# Editing a nanobody against a DUF3006 domain-containing protein

The surface covered by the binder lay mostly on β-strands of the target, a DUF3006 domain-containing protein from Eubacteriales. It took in a strand near the N-terminus, another near the C-terminus and adjoining loops. The binder was a 125-residue nanobody (VHH), numbered sequentially and not by an antibody scheme.

Target sequence: MEVIKDCQSHVVCFVDAKTGLLESKYKKQITRMVIPIGSEITIIRDETQTVIKRISESAFEVLSSLAAA

Starting nanobody: QVQLVESGGGSVQAGGSLRLSCAASGYTSSIRAMGWFRQAPGKEREGVAALNTRGHIKYYADSVKGRFTVSLDNAKNTVYLQMNSLKPEDTALYYCAATSRRSIAGLSVSDYDYWGQGTQVTVSA

Predicted complex (target, then binder):
């Protein structure tokens, strides 16, 4: 699995591009899901918003910005 | 040691396109990620687009979403930035960056170990 960081260089999740598996850990919670090609998930934490989109059988696209107050 | 050389900068009118290239040499097998940053006069250097060398994870700044595309030619150790629909606010010195650290680097300047000299992009109204 490969690491995804937000715009503040904090880890937000781990993904496997081949399977579409996404694992996110926040505090004591672990979330696991399979992201279909063409679908996206948004992870909102503290001061950042990170959109993670599965664009093919081999790639994810990441957009991260400061979250609205 | 890794050396990075950018090319493809220039002047264009708003709405135009440019393609930047960055060739890596030296210990290129150690590179885990490559990316593009930019710095306009009086501003801090900011991340534009980046990807890991496997090509699985691509990062884009919100300001370039849908207009810029980052890609990698592993055979040539060359990262590209296709810039479409250019705006005057895209005017900046564009830097190529690379890292050999195991954690995947996003768009933070502090995540990158190696830097090119920069190539100027100027977009006139």
């Amino acid at each position: 699995m490969e690491v995804i960081k937000d715009c503040q260089s904090h880890v937000v999740c781990f993904v496997d591009a081949k399977t579409g598996l996404l694992e996110s850990k926040y505090k004591k919670q672990i979330t696991r899901m399979v992201i279909p090609i063409g679908s996206e998930i948004t992870i909102i934490r503290d001061e950042t918003q990170t959109v993670i989109k599965r664009i093919s059988e081999s790639a994810f696209e990441v957009l991260s910005s400061l979250a609205a107050a | 040691q890794v050396q990075l050389v950018e090319s493809g900068g220039g002047s264009v009118q708003a709405g135009g396109s440019l393609r930047l290239s960055c060739a890596a040499s030296g210990y290129t097998s150690s590179i885990r990620a490559m990316g593009w940053f930019r710095q306009a006069p009086g501003k801090e250097r900011e991340g534009v687009a980046a990807l890991n060398t496997r090509g699985h994870i691509k990062y884009y700044a919100d300001s370039v979403k849908g207009r810029f595309t980052v890609s990698l030619d592993n055979a040539k150790n060359t990262v590209y930035l296709q810039m479409n629909s250019l705006k005057p606010e895209d005017t900046a010195l564009y830097y190529c960056a690379a890292t050999s650290r195991r954690s995947i680097a996003g768009l933070s300047v502090s995540d990158y170990d190696y830097w090119g000299q920069g190539t100027q992009v100027t977009v006139s109204a």

In the starting model, the binder's CDR2 and the framework after it paired backbones with target F60 and V62, while CDR2 also reached target E2, I4, K5 and A17. CDR3 met target K5 and S9.

All structures were computed models, and all binding outcomes were predictions from them, not measurements. Each design carried one edit to the parent sequence, meaning the best sequence up to that point.

## I104A

With I104A applied, predicted binding was greatly enhanced. The CDR3 isoleucine had only grazed target V3 and K5. Alanine rested against both, and its backbone formed a hydrogen bond to K5, although binder I57 lost contact with target F60. The branched side chain had probably held the loop away from the target strand. I104A entered the parent sequence.

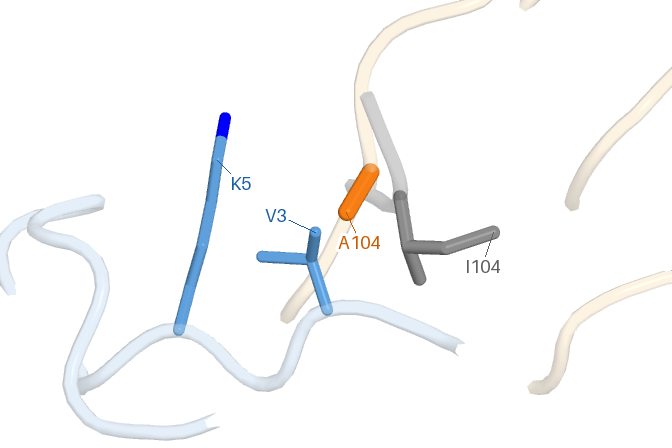
Binder edit I104A beside target V3 and K5, with the old side chain gray, the new one orange and target residues blue. In every panel, a dashed line is a polar contact in that particular model; some don't hold up in repeat predictions, and the text doesn't count them.

## Y59W

The Y59W variant was predicted to be a far worse binder than the parent sequence. In CDR2, Y59 had lain against target V62 and hydrogen-bonded to the backbone of target K5. Tryptophan kept only the V62 contact, and binder A104 stopped packing against K5. The larger ring apparently could not stand in for tyrosine's hydroxyl-tipped one.

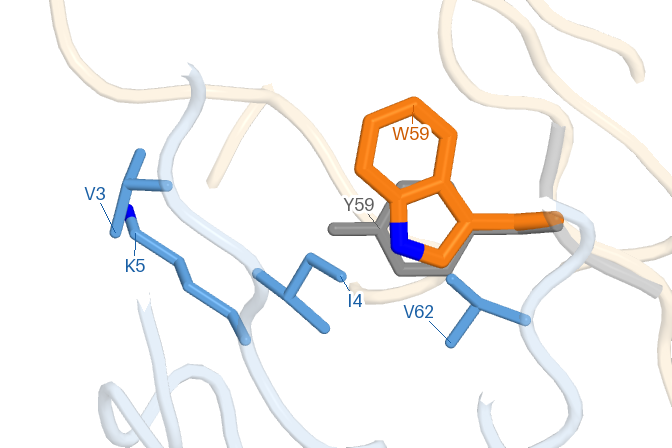
Y59W with target V3, I4, K5 and V62.

## Y59D

Y59D was classified as strongly affinity-reducing in the model. Aspartate still touched target V62 but made no bond to the target K5 backbone, and binder A104 lost both its hydrogen bond and its packing with K5. The side chain was probably too short to span the site, and it put a charge beside a nonpolar residue.

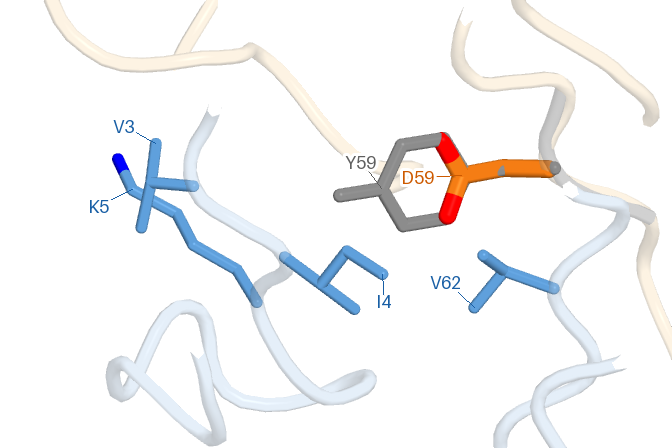
Y59D beside target V3, I4, K5 and V62.

## Y59E

Assessed by prediction, Y59E fell far short of the parent sequence. The complex could not be modelled with confidence, so no new contacts could be read. Glutamate lacks the ring and hydroxyl with which tyrosine had linked target V62 and K5, a plausible cause.

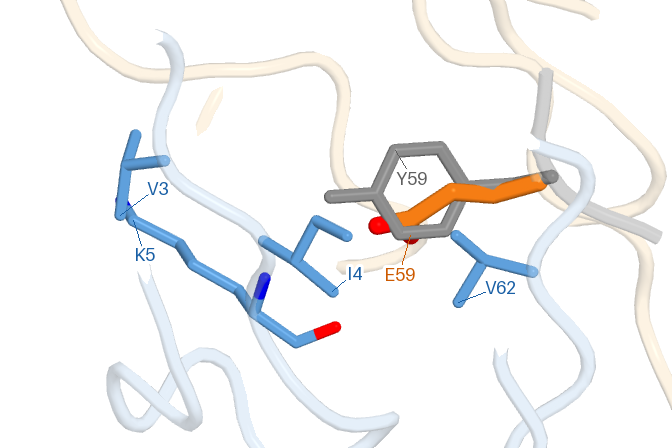
Position 59 edited to glutamate, with target V3, I4, K5 and V62.

## K58L

K58L left the nanobody a stronger predicted binder. This CDR2 position made backbone hydrogen bonds with target F60 and V62 both before and after the edit, so the contacts did not explain the gain. An uncharged, nonpolar side chain may simply have suited the paired strands better. K58L was carried forward alongside I104A.

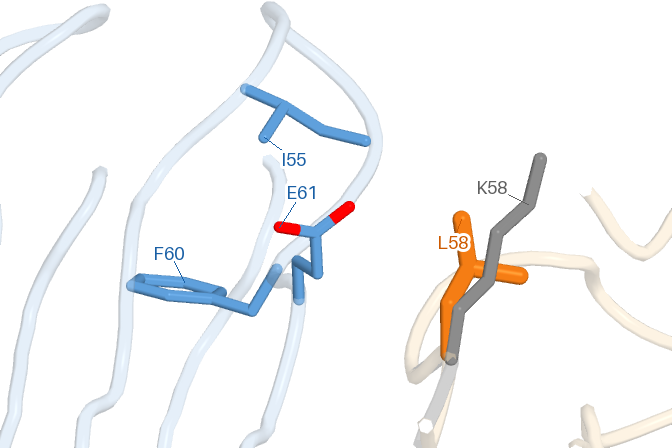
K58L near target I55, F60 and E61.

## S108I

With S108I applied, modelled binding was sharply reduced. The CDR3 serine had hydrogen-bonded to S9 in a target loop, whereas the isoleucine variant gave no reliable placement on the target. A bulky, β-branched side chain may not have fitted against this small polar residue.

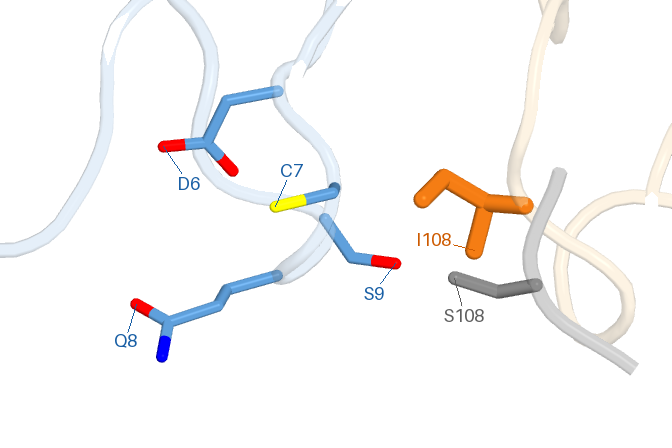
S108I with target D6, C7, Q8 and S9.

## Y59L

The Y59L variant was a worse predicted binder than the parent sequence. Leucine preserved the contact with target V62 but could not hydrogen-bond to the target K5 backbone. Elsewhere, binder R54 gained a salt bridge with target E2, and binder Y60 and D62 paired backbones with target S64. Binder I57 lost its contact with E2, and binder S108 its bond to target S9. The new interactions evidently did not cover the losses.

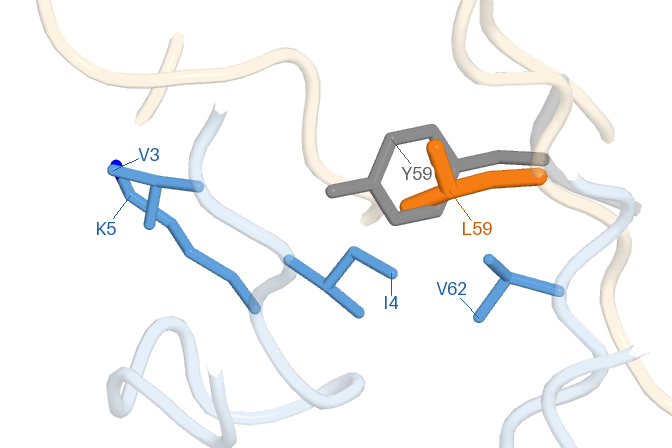
Y59L alongside target V3, I4, K5 and V62.

## Y59I

The computed classification for Y59I was affinity-reducing. Isoleucine also sat against target V62 without bonding to target K5, and the salt bridge between binder R54 and target E2 reappeared. Nonpolar packing seemed to reproduce only part of tyrosine's role.

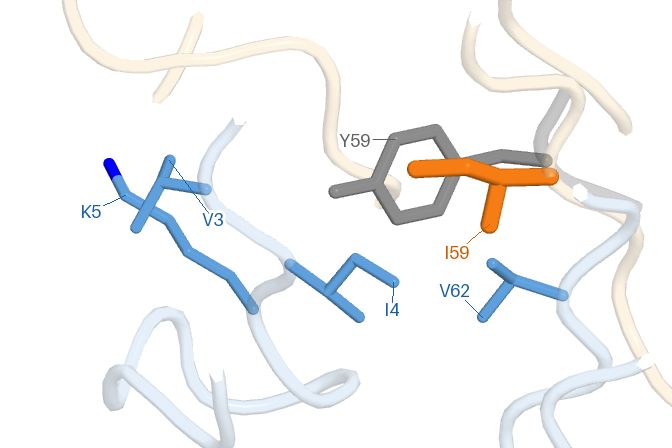
Position 59 edited to isoleucine, with target V3, I4, K5 and V62.

## S108T

In the predictions, S108T underperformed the parent sequence by a wide margin. Threonine retained a hydroxyl, yet it touched target S9 without hydrogen-bonding to it. Binder A104 lost its contact with target V3 and its backbone bond to target K5, and binder I57 came away from target E2. Since threonine and isoleucine are both β-branched, crowding at position 108 may have displaced CDR3.

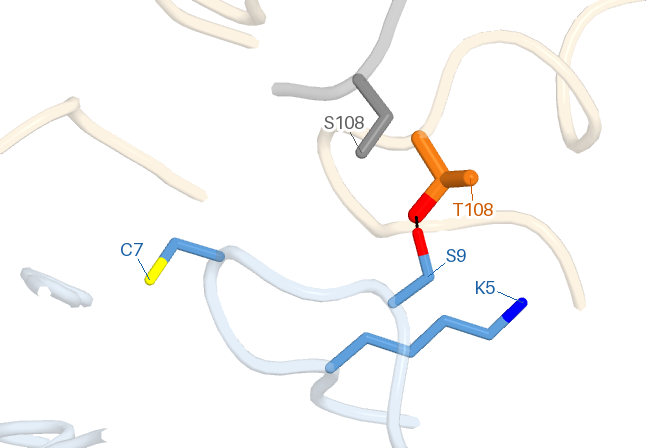
S108T near target K5, C7 and S9.

## D111I

D111I left the nanobody a much weaker binder, as modelled. The CDR3 aspartate had formed a salt bridge with target K5, and without it no trustworthy complex emerged. Isoleucine offers nothing to a lysine's positive charge, so the lost pairing was the likely cause.

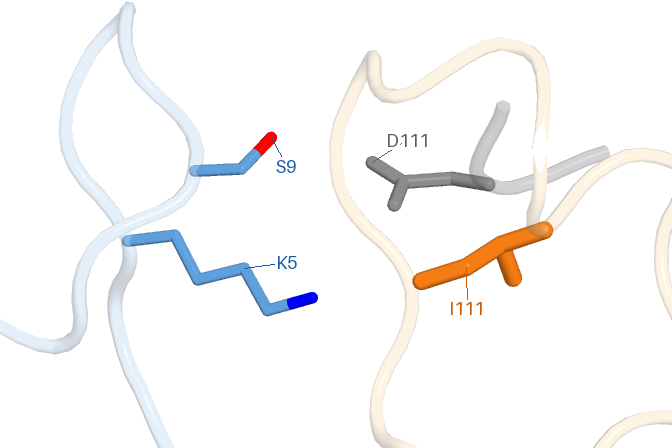
D111I laid onto the earlier design's pose, with target K5 and S9.

## A104G

With A104G applied, binding was predicted to be enhanced. Glycine gave up alanine's packing against target V3 and K5 but kept the backbone hydrogen bond to K5. Binder I57 also lost contact with target E2, and binder S108 its hydrogen bond to target S9, so added contacts could not account for the gain. Glycine's small size and flexibility may have let the backbone meet K5 with less strain. G104 joined L58 in the parent sequence.

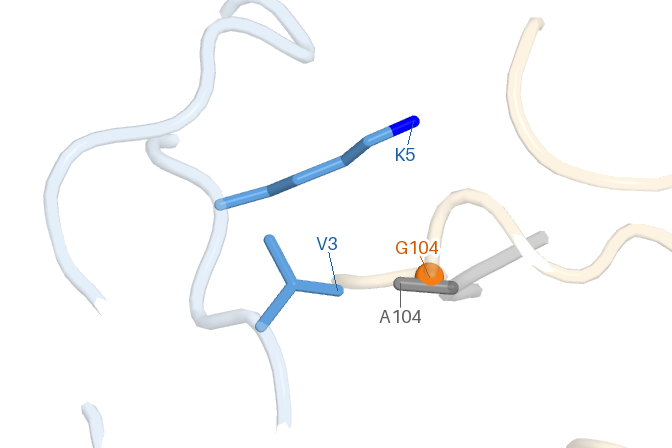
A104G beside target V3 and K5.

## Y59V

The Y59V variant was computed to be a far worse binder than the parent sequence. Valine touched target V62 but, like the other replacements, showed no bond to the target K5 backbone. Binder R54 gained a salt bridge with target E2, binder I57 regained contact with E2, and the backbone of binder S103 bonded to K5. These additions apparently could not replace tyrosine's reach between the target strands.

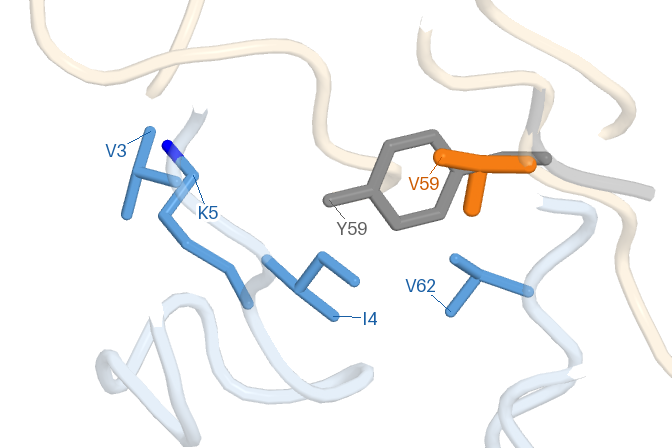
Y59V with target V3, I4, K5 and V62.

## G104E

G104E was annotated as affinity-reducing in the prediction. The backbone hydrogen bond to target K5 survived, but the new carboxylate lay close to target E2. Repulsion between like charges probably contributed, along with the return of bulk to a position where smaller residues had fared better.

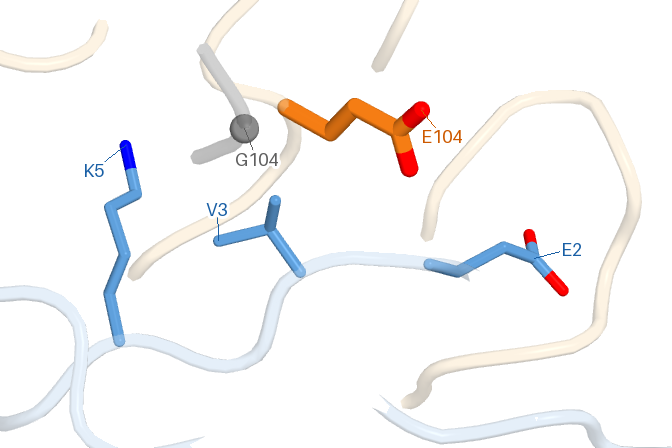
G104E near target E2, V3 and K5.

## H56Y

Assessed in the model, H56Y performed far below the parent sequence. The CDR2 histidine had hydrogen-bonded to target E2 and nestled against target E2, A17 and S58. Tyrosine lost all of this, keeping only the backbone pairing with target F60. Its longer side chain presumably could not occupy the same niche or present a hydrogen-bond donor in the same place.

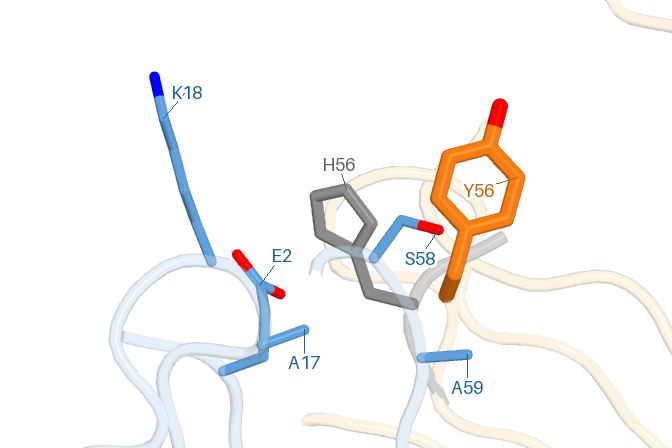
H56Y with target E2, A17, K18, S58 and A59.

## L58I

L58I left the nanobody about as good a predicted binder as before. The backbone bonds to target F60 and V62 persisted, and binder I57 regained contact with target E2. The position seemed to accept either nonpolar isomer, consistent with an interaction made through the backbone. The parent sequence kept leucine.

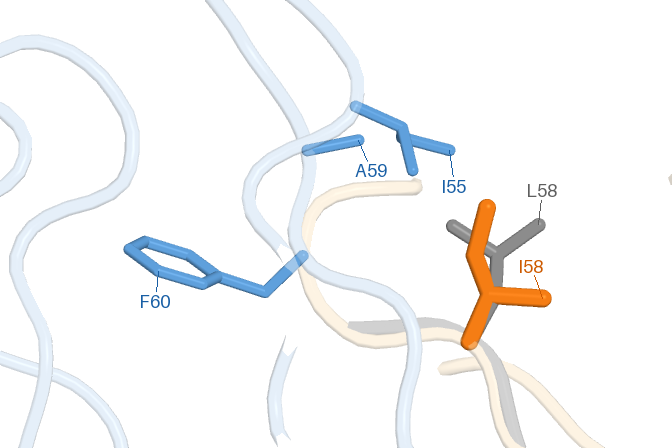
L58I near target I55, A59 and F60.

## S103T

With S103T applied, expected binding dropped steeply. The CDR3 serine had only brushed target V3 and K5, yet the threonine variant could not be placed with confidence. That faint contact did not explain so large a loss, though the extra methyl may have crowded the loop beside G104.

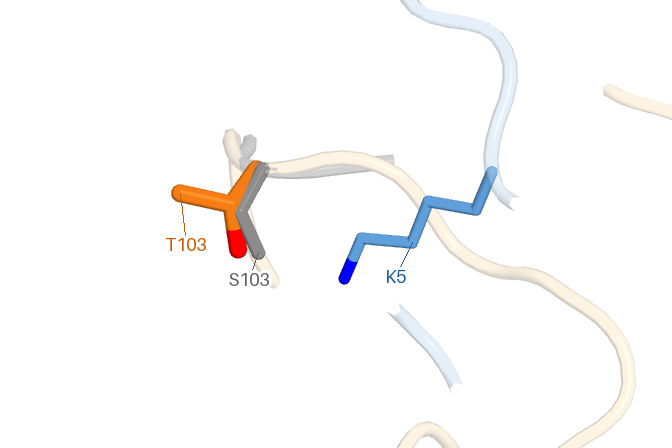
S103T laid onto the earlier design's pose, with target K5.

## S103A

The S103A variant was predicted to bind about as well as the parent sequence. Alanine skimmed target V3 and K5 just as serine had, suggesting that the hydroxyl mattered little and small size mattered more. Serine was retained.

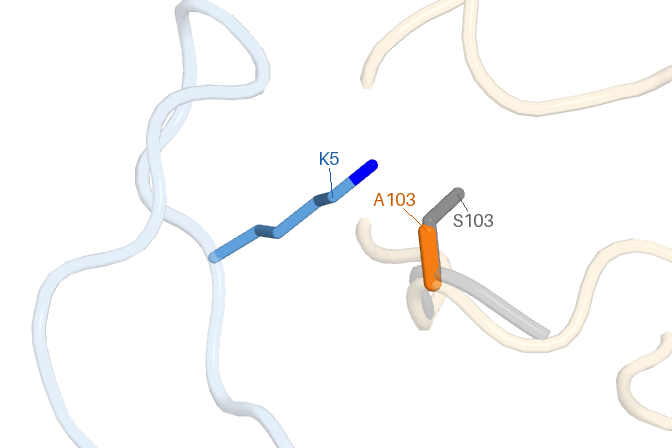
S103A beside target K5.

## S103F

The modelled classification for S103F was strongly affinity-reducing. Serine's light contact with target V3 and K5 gave way to a complex too uncertain to interpret. Together with the threonine and alanine results, this suggested little room for anything larger than serine.

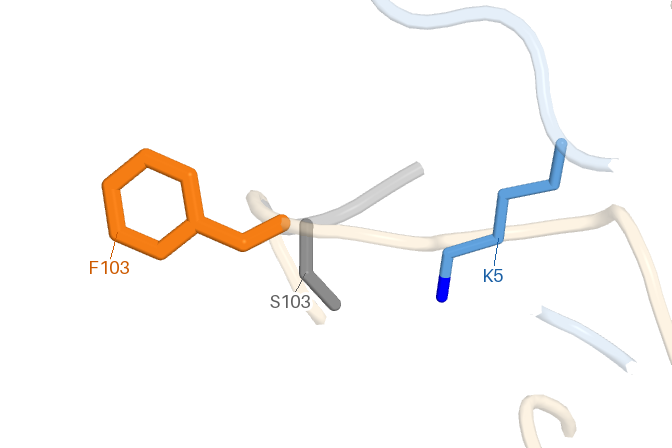
S103F shown with target K5.

## The resulting nanobody

The best design was K58L+I104G relative to the start, with position 104 having passed through alanine. It was predicted to bind far better than the starting nanobody, and its interface was modelled with confidence.

Final sequence: QVQLVESGGGSVQAGGSLRLSCAASGYTSSIRAMGWFRQAPGKEREGVAALNTRGHILYYADSVKGRFTVSLDNAKNTVYLQMNSLKPEDTALYYCAATSRRSGAGLSVSDYDYWGQGTQVTVSA

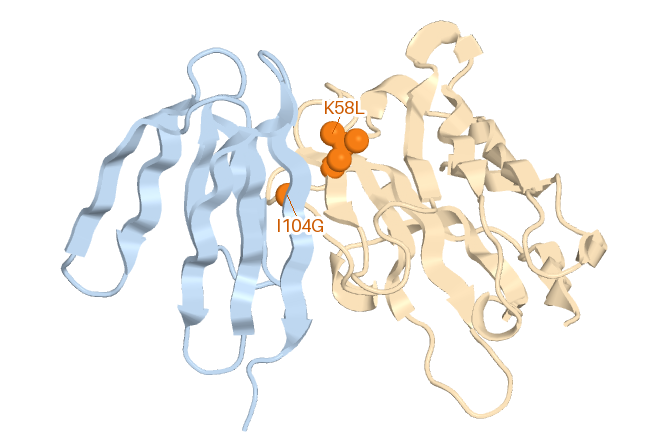
The whole final complex, with the target pale blue, the binder pale orange and side chains that differ from the start as orange spheres.

## What the predictions favored for this target

The modelled interface rested on backbone pairing of binder H56, L58 and Y60 with target F60 and V62. Around it, binder N52 hydrogen-bonded to target E2, binder I57 lay against target I4 and F60, and binder K65 met target E61 and L63. Positions 52, 57, 60 and 65 were never edited, so their preferences remained untested.

In CDR2, the predictions favored histidine over tyrosine at 56, facing target E2. Position 58 did better with leucine than lysine, and isoleucine served about as well. Position 59 called for tyrosine, which both touched target V62 and bonded to the target K5 backbone. Every replacement tried there fared worse, whether aromatic, aliphatic or acidic.

In CDR3, the predictions favored small residues that let the loop approach the target: serine or alanine at 103, glycine ahead of alanine at 104, and serine at 108 beside target S9. Aspartate at 111 supplied the charge partner for target K5. The changes to avoid were added bulk or β-branching at 103, 104 and 108, a negative charge at 104 near target E2, and a nonpolar residue in place of D111.